# Mutating a minibinder against a phage gp6-like head-tail connector protein

The target was the phage gp6-like head-tail connector protein from Hyphomicrobiales.

Target sequence: MTMPVTVAEAKMHLRVEDDLEDAYITGLIETATDYVESVGVASATPVAPAVRHAVLLLVAHFYENRSAAGEQPSNAIAFGVNALLAPHREATL

Starting minibinder sequence: SNAARAAAKKHLADMRIVVDTFRDVIDEGDVDELGISRAALLEPLDNMLVQLEEIREEFEEEEGSDDILAETERLMEDIEDLKARLQ

Predicted structure:
């Protein structure tokens, strides 16, 4: 699978400077990409800027929720992701 | 209360993630050329303003909440700036 976002891009977004979590962050990118595809948006590269930003937004959300077990997800994250993805959803859906 | 403040801080952190991402999108270039809907971005911005006003009202007279109030005001300012750039 070609990733829509590199680990380096995600690390800049997260402000992570070391390489200790690269495998974990790779998994978050894959999870965010799966979510984007699950809502009807293709993730084939090269991805649109909106799709790239939606993946980064989700990665940031998942990264922070890893450290806060049991916390309720914010509607703001879902609303922001949907706003970025709306023009890119498949029209036949 | 401590639980209410912790919940507010988490909510503010999530909104900050969204606002910063939207700013990066708008800074990247003309949103129309990037395939991004101006109207679609305005909707969550307005929703967050409503939520931020509720947070401000909840904590404006509570001791120990200056950090919450400061970030709330910063987010509201950032959102209004983004809305102006999108309109």
């Amino acid at each position: 699978m070609t990733m829509p976002v590199t680990v380096a891009e995600a690390k800049m977004h997260l402000r992570v400077e070391d390489d200790l979590e690269d495998a974990y962050i790779t998994g978050l990118i894959e999870t965010a990409t799966d979510y984007v595809e699950s809502v009807g948006v293709a993730s084939a590269t090269p991805v649109a800027p909106a799709v790239r930003h939606a993946v980064l937004l989700l990665v940031a959300h998942f990264y922070e929720n890893r450290s806060a077990a049991g916390e309720q997800p914010s509607n703001a994250i879902a609303f922001g992701v949907n706003a970025l993805l709306a023009p890119h959803r498949e029209a036949t859906l | 209360s401590n639980a209410a403040r912790a919940a507010a801080k988490k909510h503010l952190a999530d909104m900050r993630i969204v606002v910063d991402t939207f700013r990066d999108v708008i800074d990247e270039g003309d949103v129309d050329e990037l395939g991004i809907s101006r109207a679609a971005l305005l909707e969550p911005l307005d929703n967050m303003l409503v939520q931020l006003e509720e947070i401000r009202e909840e904590f404006e007279e509570e001791e120990g909440s200056d950090d919450i109030l400061a970030e709330t005001e910063r987010l509201m300012e950032d959102i209004e700036d983004l809305k102006a750039r999108l309109q």

Every structure and every change in binding described here was predicted by computation rather than measured.

## Aspartate 24 to histidine

The first variant changed aspartate 24 to histidine in the binder's first helix, where the aspartate only grazed the target's His53. Predicted binding was about the same, so the starting design remained the parent, the best design so far. His24 found no consistent partner, and the binder's Thr21 lost its contact with His53, suggesting that neither original contact mattered much.

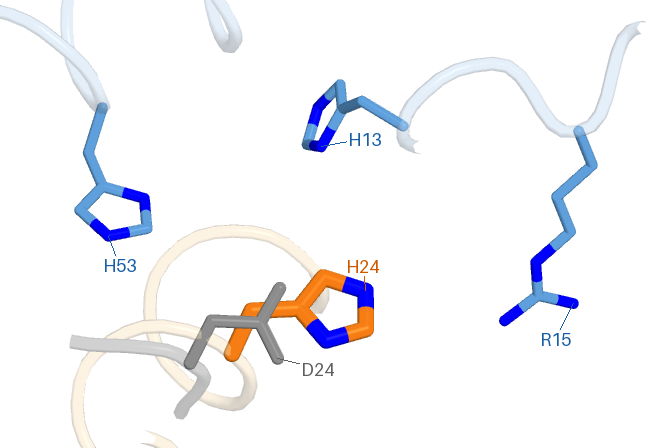
Aspartate 24 to histidine, with the old side chain in gray, the new one in orange, and target residues His13, Arg15 and His53 in blue. Dashes in these pictures mark polar contacts in a single prediction; the text counts only contacts that most of the models share.

## Glutamate 43 to tyrosine

In the binder's second helix, glutamate 43 to tyrosine replaced a side chain that lay against the target's Phe79. This weakened predicted binding, and the mutation was dropped. The complex could not be modelled reliably, so the cause was unclear. Aromatic rings can stack well, but a nearby phenylalanine did not guarantee a suitable geometry.

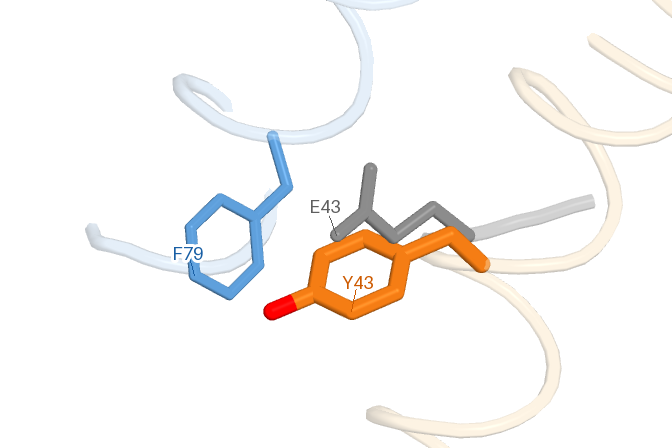
Glutamate 43 to tyrosine, beside the target's Phe79.

## Valine 18 to tryptophan

Valine 18 to tryptophan enlarged a first-helix residue that rested on the target's Ile77. Predicted binding came out weaker, and valine stayed. No trustworthy bound arrangement emerged. A plausible reading is that the bulky indole needed more room than the facing target helix allowed.

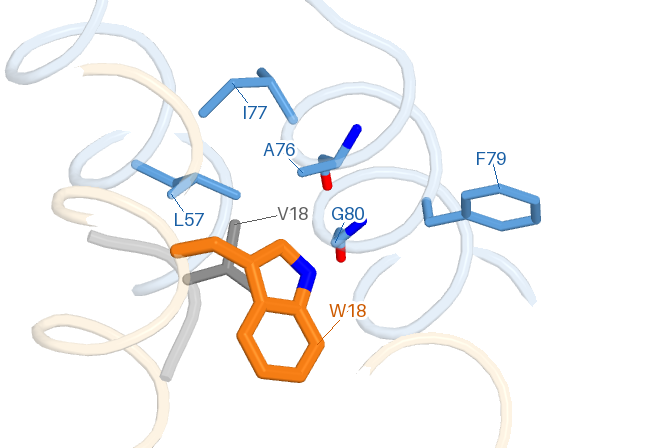
Valine 18 to tryptophan, with target residues Leu57, Ala76, Ile77, Phe79 and Gly80.

## Lysine 10 to methionine

Earlier in the first helix, lysine 10 to methionine removed the charge from a side chain that just reached Asn65 in a target loop. There was no real change in predicted binding, and the parent was retained. Methionine made the same marginal contact, so this position was probably too peripheral for its charge to matter.

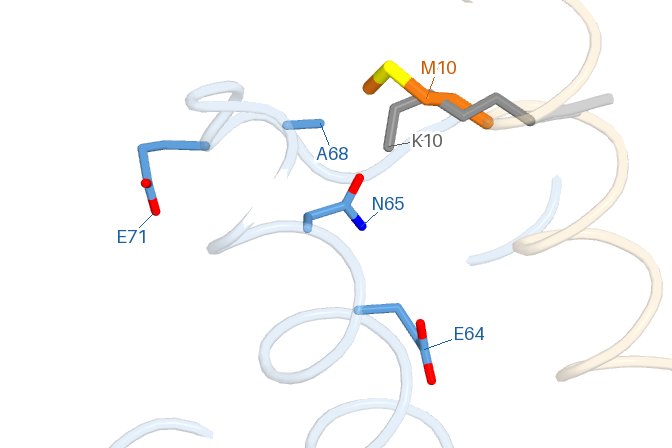
Lysine 10 to methionine, near the target's Glu64, Asn65, Ala68 and Glu71.

## Aspartate 14 to glutamate

Aspartate 14 to glutamate lengthened an acidic first-helix residue that touched the target's Ile77. Predicted binding held level, and the mutation was not kept. Glu14 still met Ile77, and it added packing against the target's His61 and a hydrogen bond to its Ser74. The cost of ordering a more flexible side chain may have offset those additions.

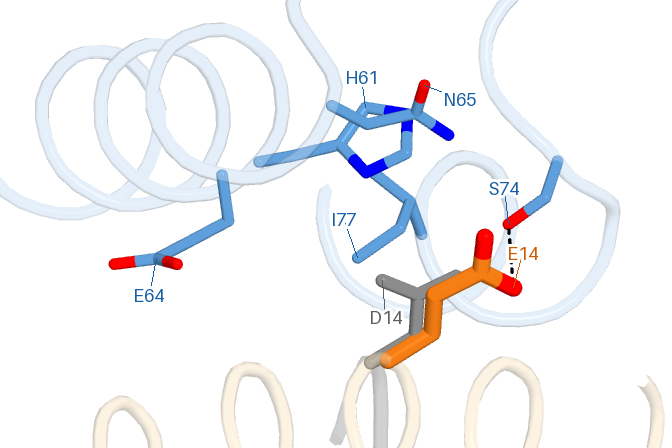
Aspartate 14 to glutamate, among target residues His61, Glu64, Asn65, Ser74 and Ile77.

## Glutamate 43 to alanine

Glutamate 43 to alanine cut the second-helix side chain lying on the target's Phe79 down to a methyl group. The variant roughly matched the parent in predicted binding and did not replace it. Alanine still touched Phe79, which suggested that the base of the side chain was enough and the carboxylate contributed little.

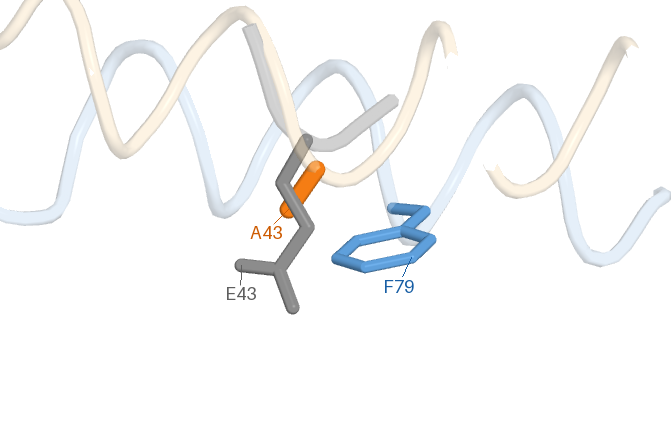
Glutamate 43 to alanine, next to Phe79 of the target.

## Aspartate 24 to tyrosine

Aspartate 24 to tyrosine put a large ring where the first helix brushed the target's His53. The result was weaker predicted binding, so aspartate remained. The binder's placement was too uncertain for contacts to be read. Since histidine had been tolerated here, tyrosine's greater size or hydrophobicity was a likelier cause than the lost negative charge.

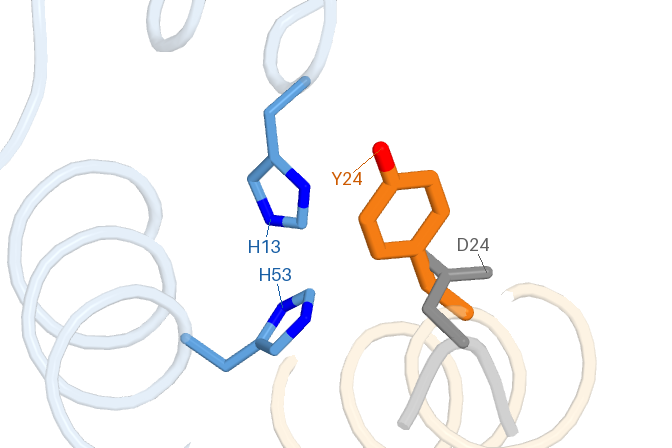
Aspartate 24 to tyrosine, with the target's His13 and His53.

## Isoleucine 17 to valine

Isoleucine 17 to valine trimmed a first-helix side chain nestled against the target's Leu57, Ala60 and Ile77. Predicted binding hardly moved, and the parent stood. Val17 kept Leu57 and Ile77 and touched the target's His61 in place of Ala60, while the binder's Thr21 lost the target's His53. The smaller hydrocarbon apparently still covered enough of this largely nonpolar patch.

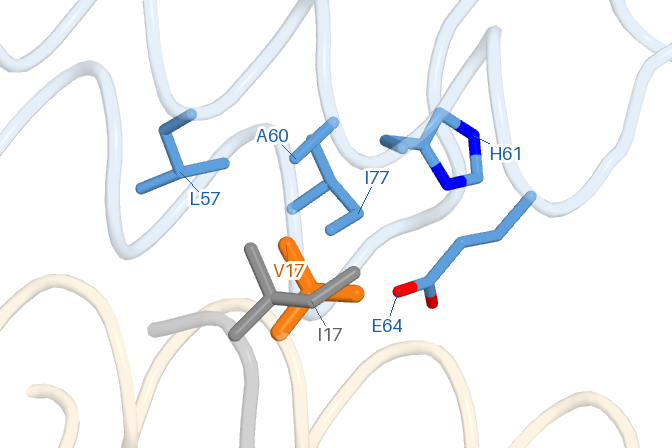
Isoleucine 17 to valine, facing target residues Leu57, Ala60, His61, Glu64 and Ile77.

## Glutamate 28 to asparagine

Glutamate 28 to asparagine altered a first-helix residue that formed a salt bridge with the target's Arg52 and a hydrogen bond to its His53. Binding was predicted to be weaker, and the variant was set aside. There was no dependable model of the complex, but a shorter, neutral amide cannot form a salt bridge, which may explain the loss.

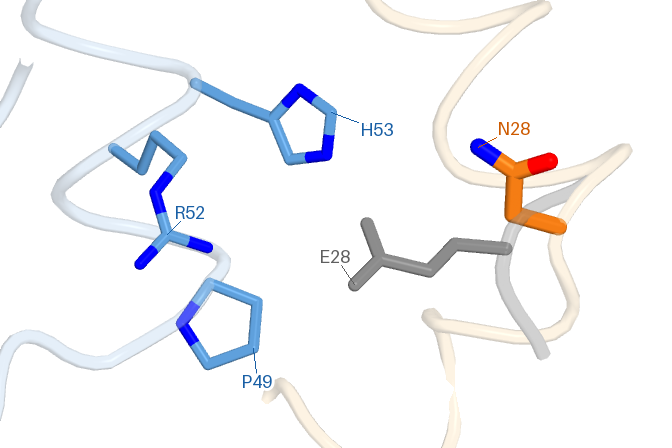
Glutamate 28 to asparagine, alongside the target's Pro49, Arg52 and His53.

## Proline 44 to asparagine

Within the second helix, proline 44 to asparagine replaced a ring that sat against the target's Phe79 and Ala83. Predicted binding became much stronger, and this variant became the parent.

Asn44 kept the Ala83 contact and formed a hydrogen bond to the backbone of Phe79. Elsewhere, the binder's Val18 gained the target's Gly80 and its Ser37 reached the target's Pro87, while its Asn47 left Phe79. Proline lacks a backbone amide hydrogen and tends to distort helices, so removing it may have let the binder settle more closely. This mutation could not separate that effect from the value of the new hydrogen bond.

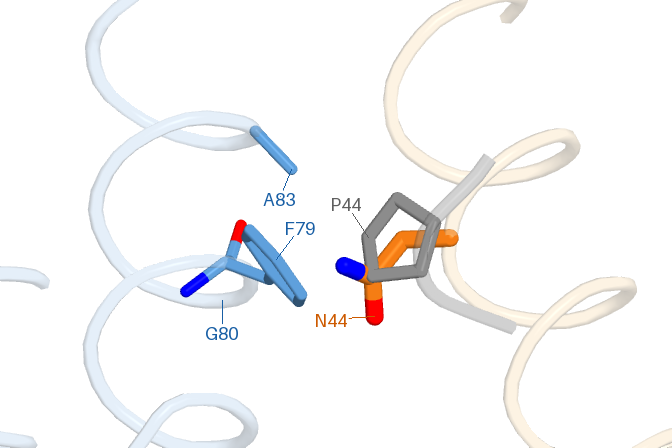
Proline 44 to asparagine, with target residues Phe79, Gly80 and Ala83.

## Valine 25 to asparagine

On the parent carrying Asn44, valine 25 to asparagine changed a first-helix residue that leaned on the target's His53. Predicted binding was far weaker, and valine was retained. The variant gave no reliable bound structure. The amide may have been forced to shed water without finding hydrogen-bond partners in a spot suited to a small hydrocarbon.

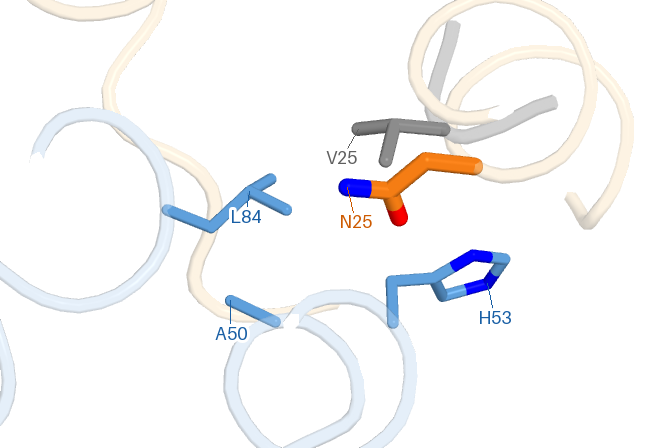
Valine 25 to asparagine, near the target's Ala50, His53 and Leu84.

## Isoleucine 17 to leucine

Isoleucine 17 to leucine moved the branch point of a side chain that, in this parent, contacted the target's Leu57, Ala60, His61 and Ile77. The swap strengthened predicted binding and was carried forward with Asn44.

Leu17 kept Ala60, His61 and Ile77, while the binder's neighbouring Val18 picked up Leu57. Leucine and isoleucine are the same size, and valine had made little difference on the earlier parent, so shape probably mattered more than volume. Unlike those beta-branched residues, leucine branches farther from the backbone, which may have suited both the target patch and the binder's own helix.

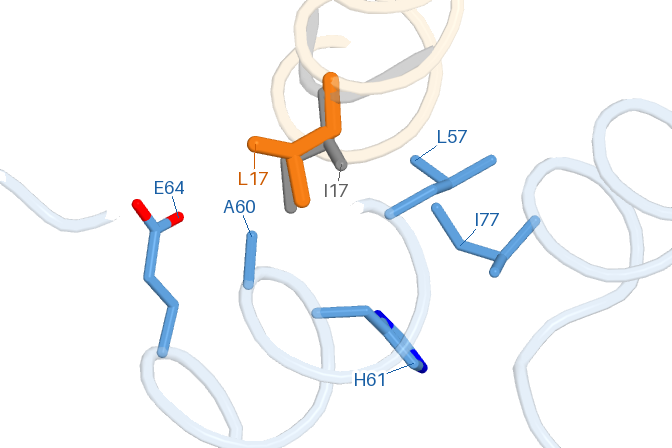
Isoleucine 17 to leucine, opposite the target's Leu57, Ala60, His61, Glu64 and Ile77.

## Leucine 41 to histidine

Leucine 41 to histidine changed a second-helix residue that only skimmed the target's Ala83 and Leu84. Predicted binding weakened sharply, and the mutation was discarded.

His41 packed more fully against both residues. The binder's Phe22, Glu28 and Asn44 also gained packing with the target's Ala83, His53 and Phe79, respectively, although its Ile36 lost the target's Ala50. These contacts did not readily explain the drop. A polar ring may have been costly in such nonpolar surroundings, or leucine may have supported the binder's own core.

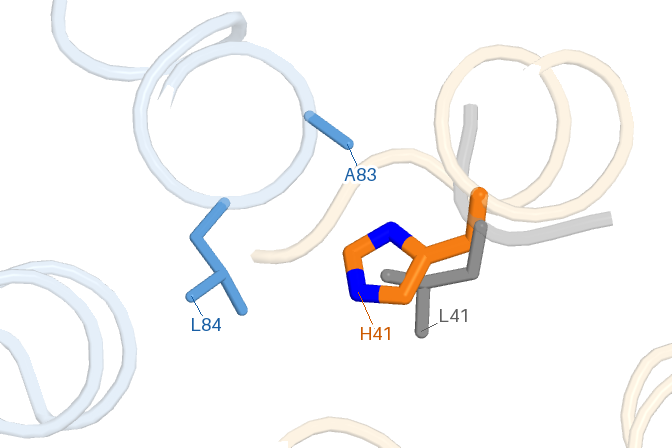
Leucine 41 to histidine, beside target residues Ala83 and Leu84.

## Isoleucine 36 to tryptophan

In the loop between the binder's first and second helices, isoleucine 36 to tryptophan enlarged a residue resting on the target's Ala50. Much weaker predicted binding followed, leaving the parent unchanged.

Trp36 spread across the target's Pro49, Ala50, His53 and Leu84, and the binder's Glu28 gained packing against His53. However, the binder's Thr21 and Leu34 lost the target's Leu57 and Pro49, respectively. The indole may have acted as a wedge, making its own contacts at the expense of the surrounding fit.

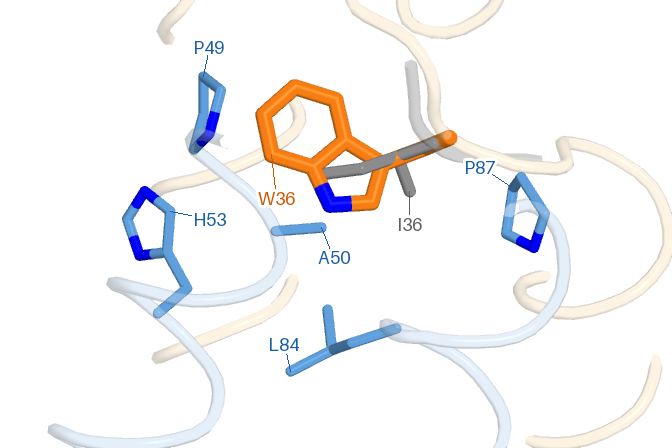
Isoleucine 36 to tryptophan, among the target's Pro49, Ala50, His53, Leu84 and Pro87.

## Valine 25 to lysine

Valine 25 to lysine placed a long, charged side chain where valine touched the target's His53. Predicted binding was much weaker than the parent's, and lysine was not adopted. Lys25 reached the target's Pro49 and Ala50 as well as His53, while the binder's Leu34 and Ile36 lost their hold on Pro49 and Ala50. Taken with the asparagine result, this suggested a site intolerant of polar groups, with lysine perhaps also crowding the binder's loop.

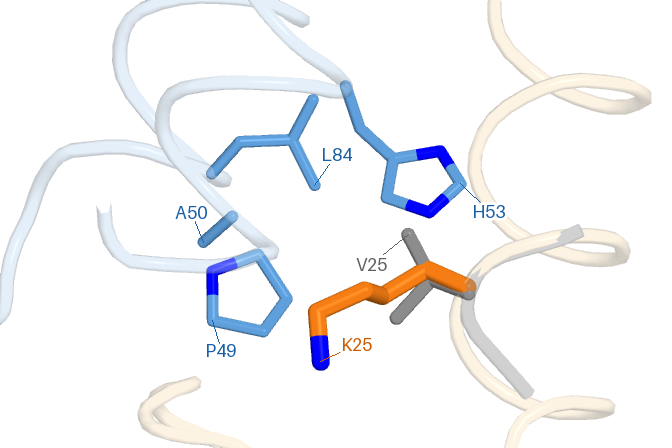
Valine 25 to lysine, with target residues Pro49, Ala50, His53 and Leu84.

## Glutamate 28 to leucine

Glutamate 28 to leucine removed the carboxylate that paired with the target's Arg52 and hydrogen-bonded to its His53. The prediction was for weaker binding, so glutamate stayed. Leu28 made only glancing contact with the target's Pro49 and His53. Neither a neutral amide nor a hydrocarbon had made up for glutamate, which pointed to a need for its charge and reach.

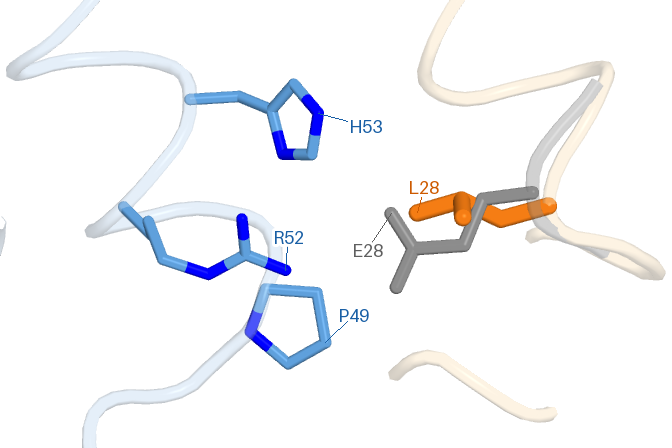
Glutamate 28 to leucine, near target residues Pro49, Arg52 and His53.

## Valine 18 to isoleucine

Valine 18 to isoleucine added a carbon to a first-helix residue that now touched the target's Leu57, Ile77 and Gly80. Predicted binding was essentially unchanged, and the parent was kept. Ile18 held those contacts and added the target's Ala76, but the binder's Phe22 lost Gly80, perhaps an even trade. The site seemed to accept modest growth, although tryptophan had apparently been too much on the starting design.

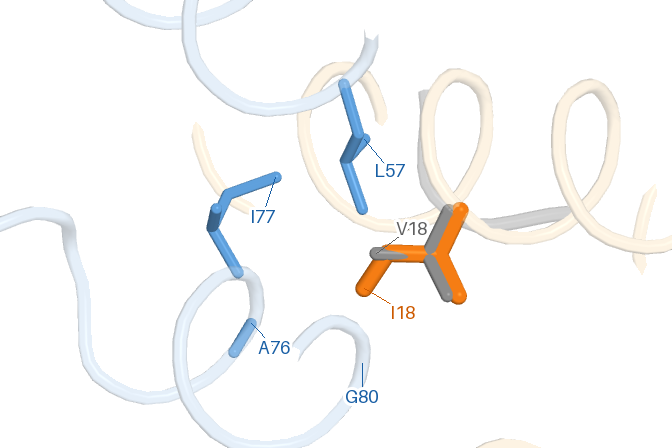
Valine 18 to isoleucine, facing the target's Leu57, Ala76, Ile77 and Gly80.

## The final design and what this target wants

The best design combined proline 44 to asparagine with isoleucine 17 to leucine. Its predicted binding was much stronger than that of the start, and its interface was modelled with confidence.

Final sequence: SNAARAAAKKHLADMRLVVDTFRDVIDEGDVDELGISRAALLENLDNMLVQLEEIREEFEEEEGSDDILAETERLMEDIEDLKARLQ

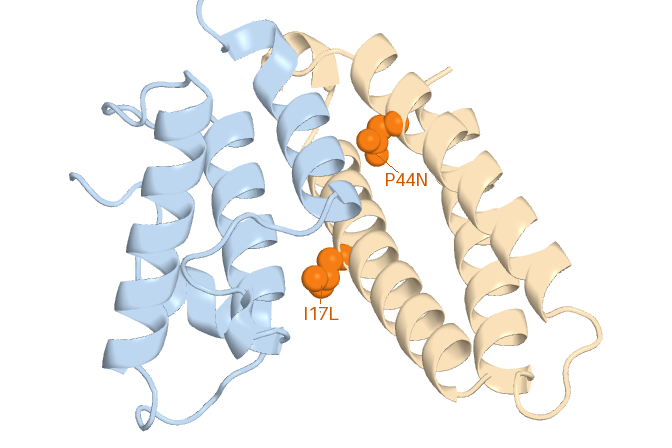
The final complex, with the target in pale blue, the binder in pale orange, and the binder's mutated Leu17 and Asn44 side chains as orange spheres.

The predictions favored a largely nonpolar first-helix face, with binder residues Leu17, Val18, Thr21, Phe22 and Val25 covering the target's His53, Leu57, Ala60, His61, Ile77, Gly80 and Leu84. Among the residues tried, that meant leucine at 17, valine or isoleucine at 18, and valine at 25, supported by isoleucine at 36 and leucine at 41.

The favored polar residues were glutamate at binder position 28, for the target's Arg52 and His53, and asparagine rather than proline at 44, for the backbone of the target's Phe79. In the final model, the binder's Asp14 also hydrogen-bonded to the target's His61 and Ser74, and the backbone of its untested Gly35 bonded to the target's His88.

Binder positions 10, 14, 24 and 43 tolerated some changes without benefit. The predictions argued against tryptophan at 18 or 36, tyrosine at 24 or 43, polar replacements at 25 or 41, and removing the acid at 28. Overall, they favored compact, well-fitting side chains over ones that simply touched more of the target.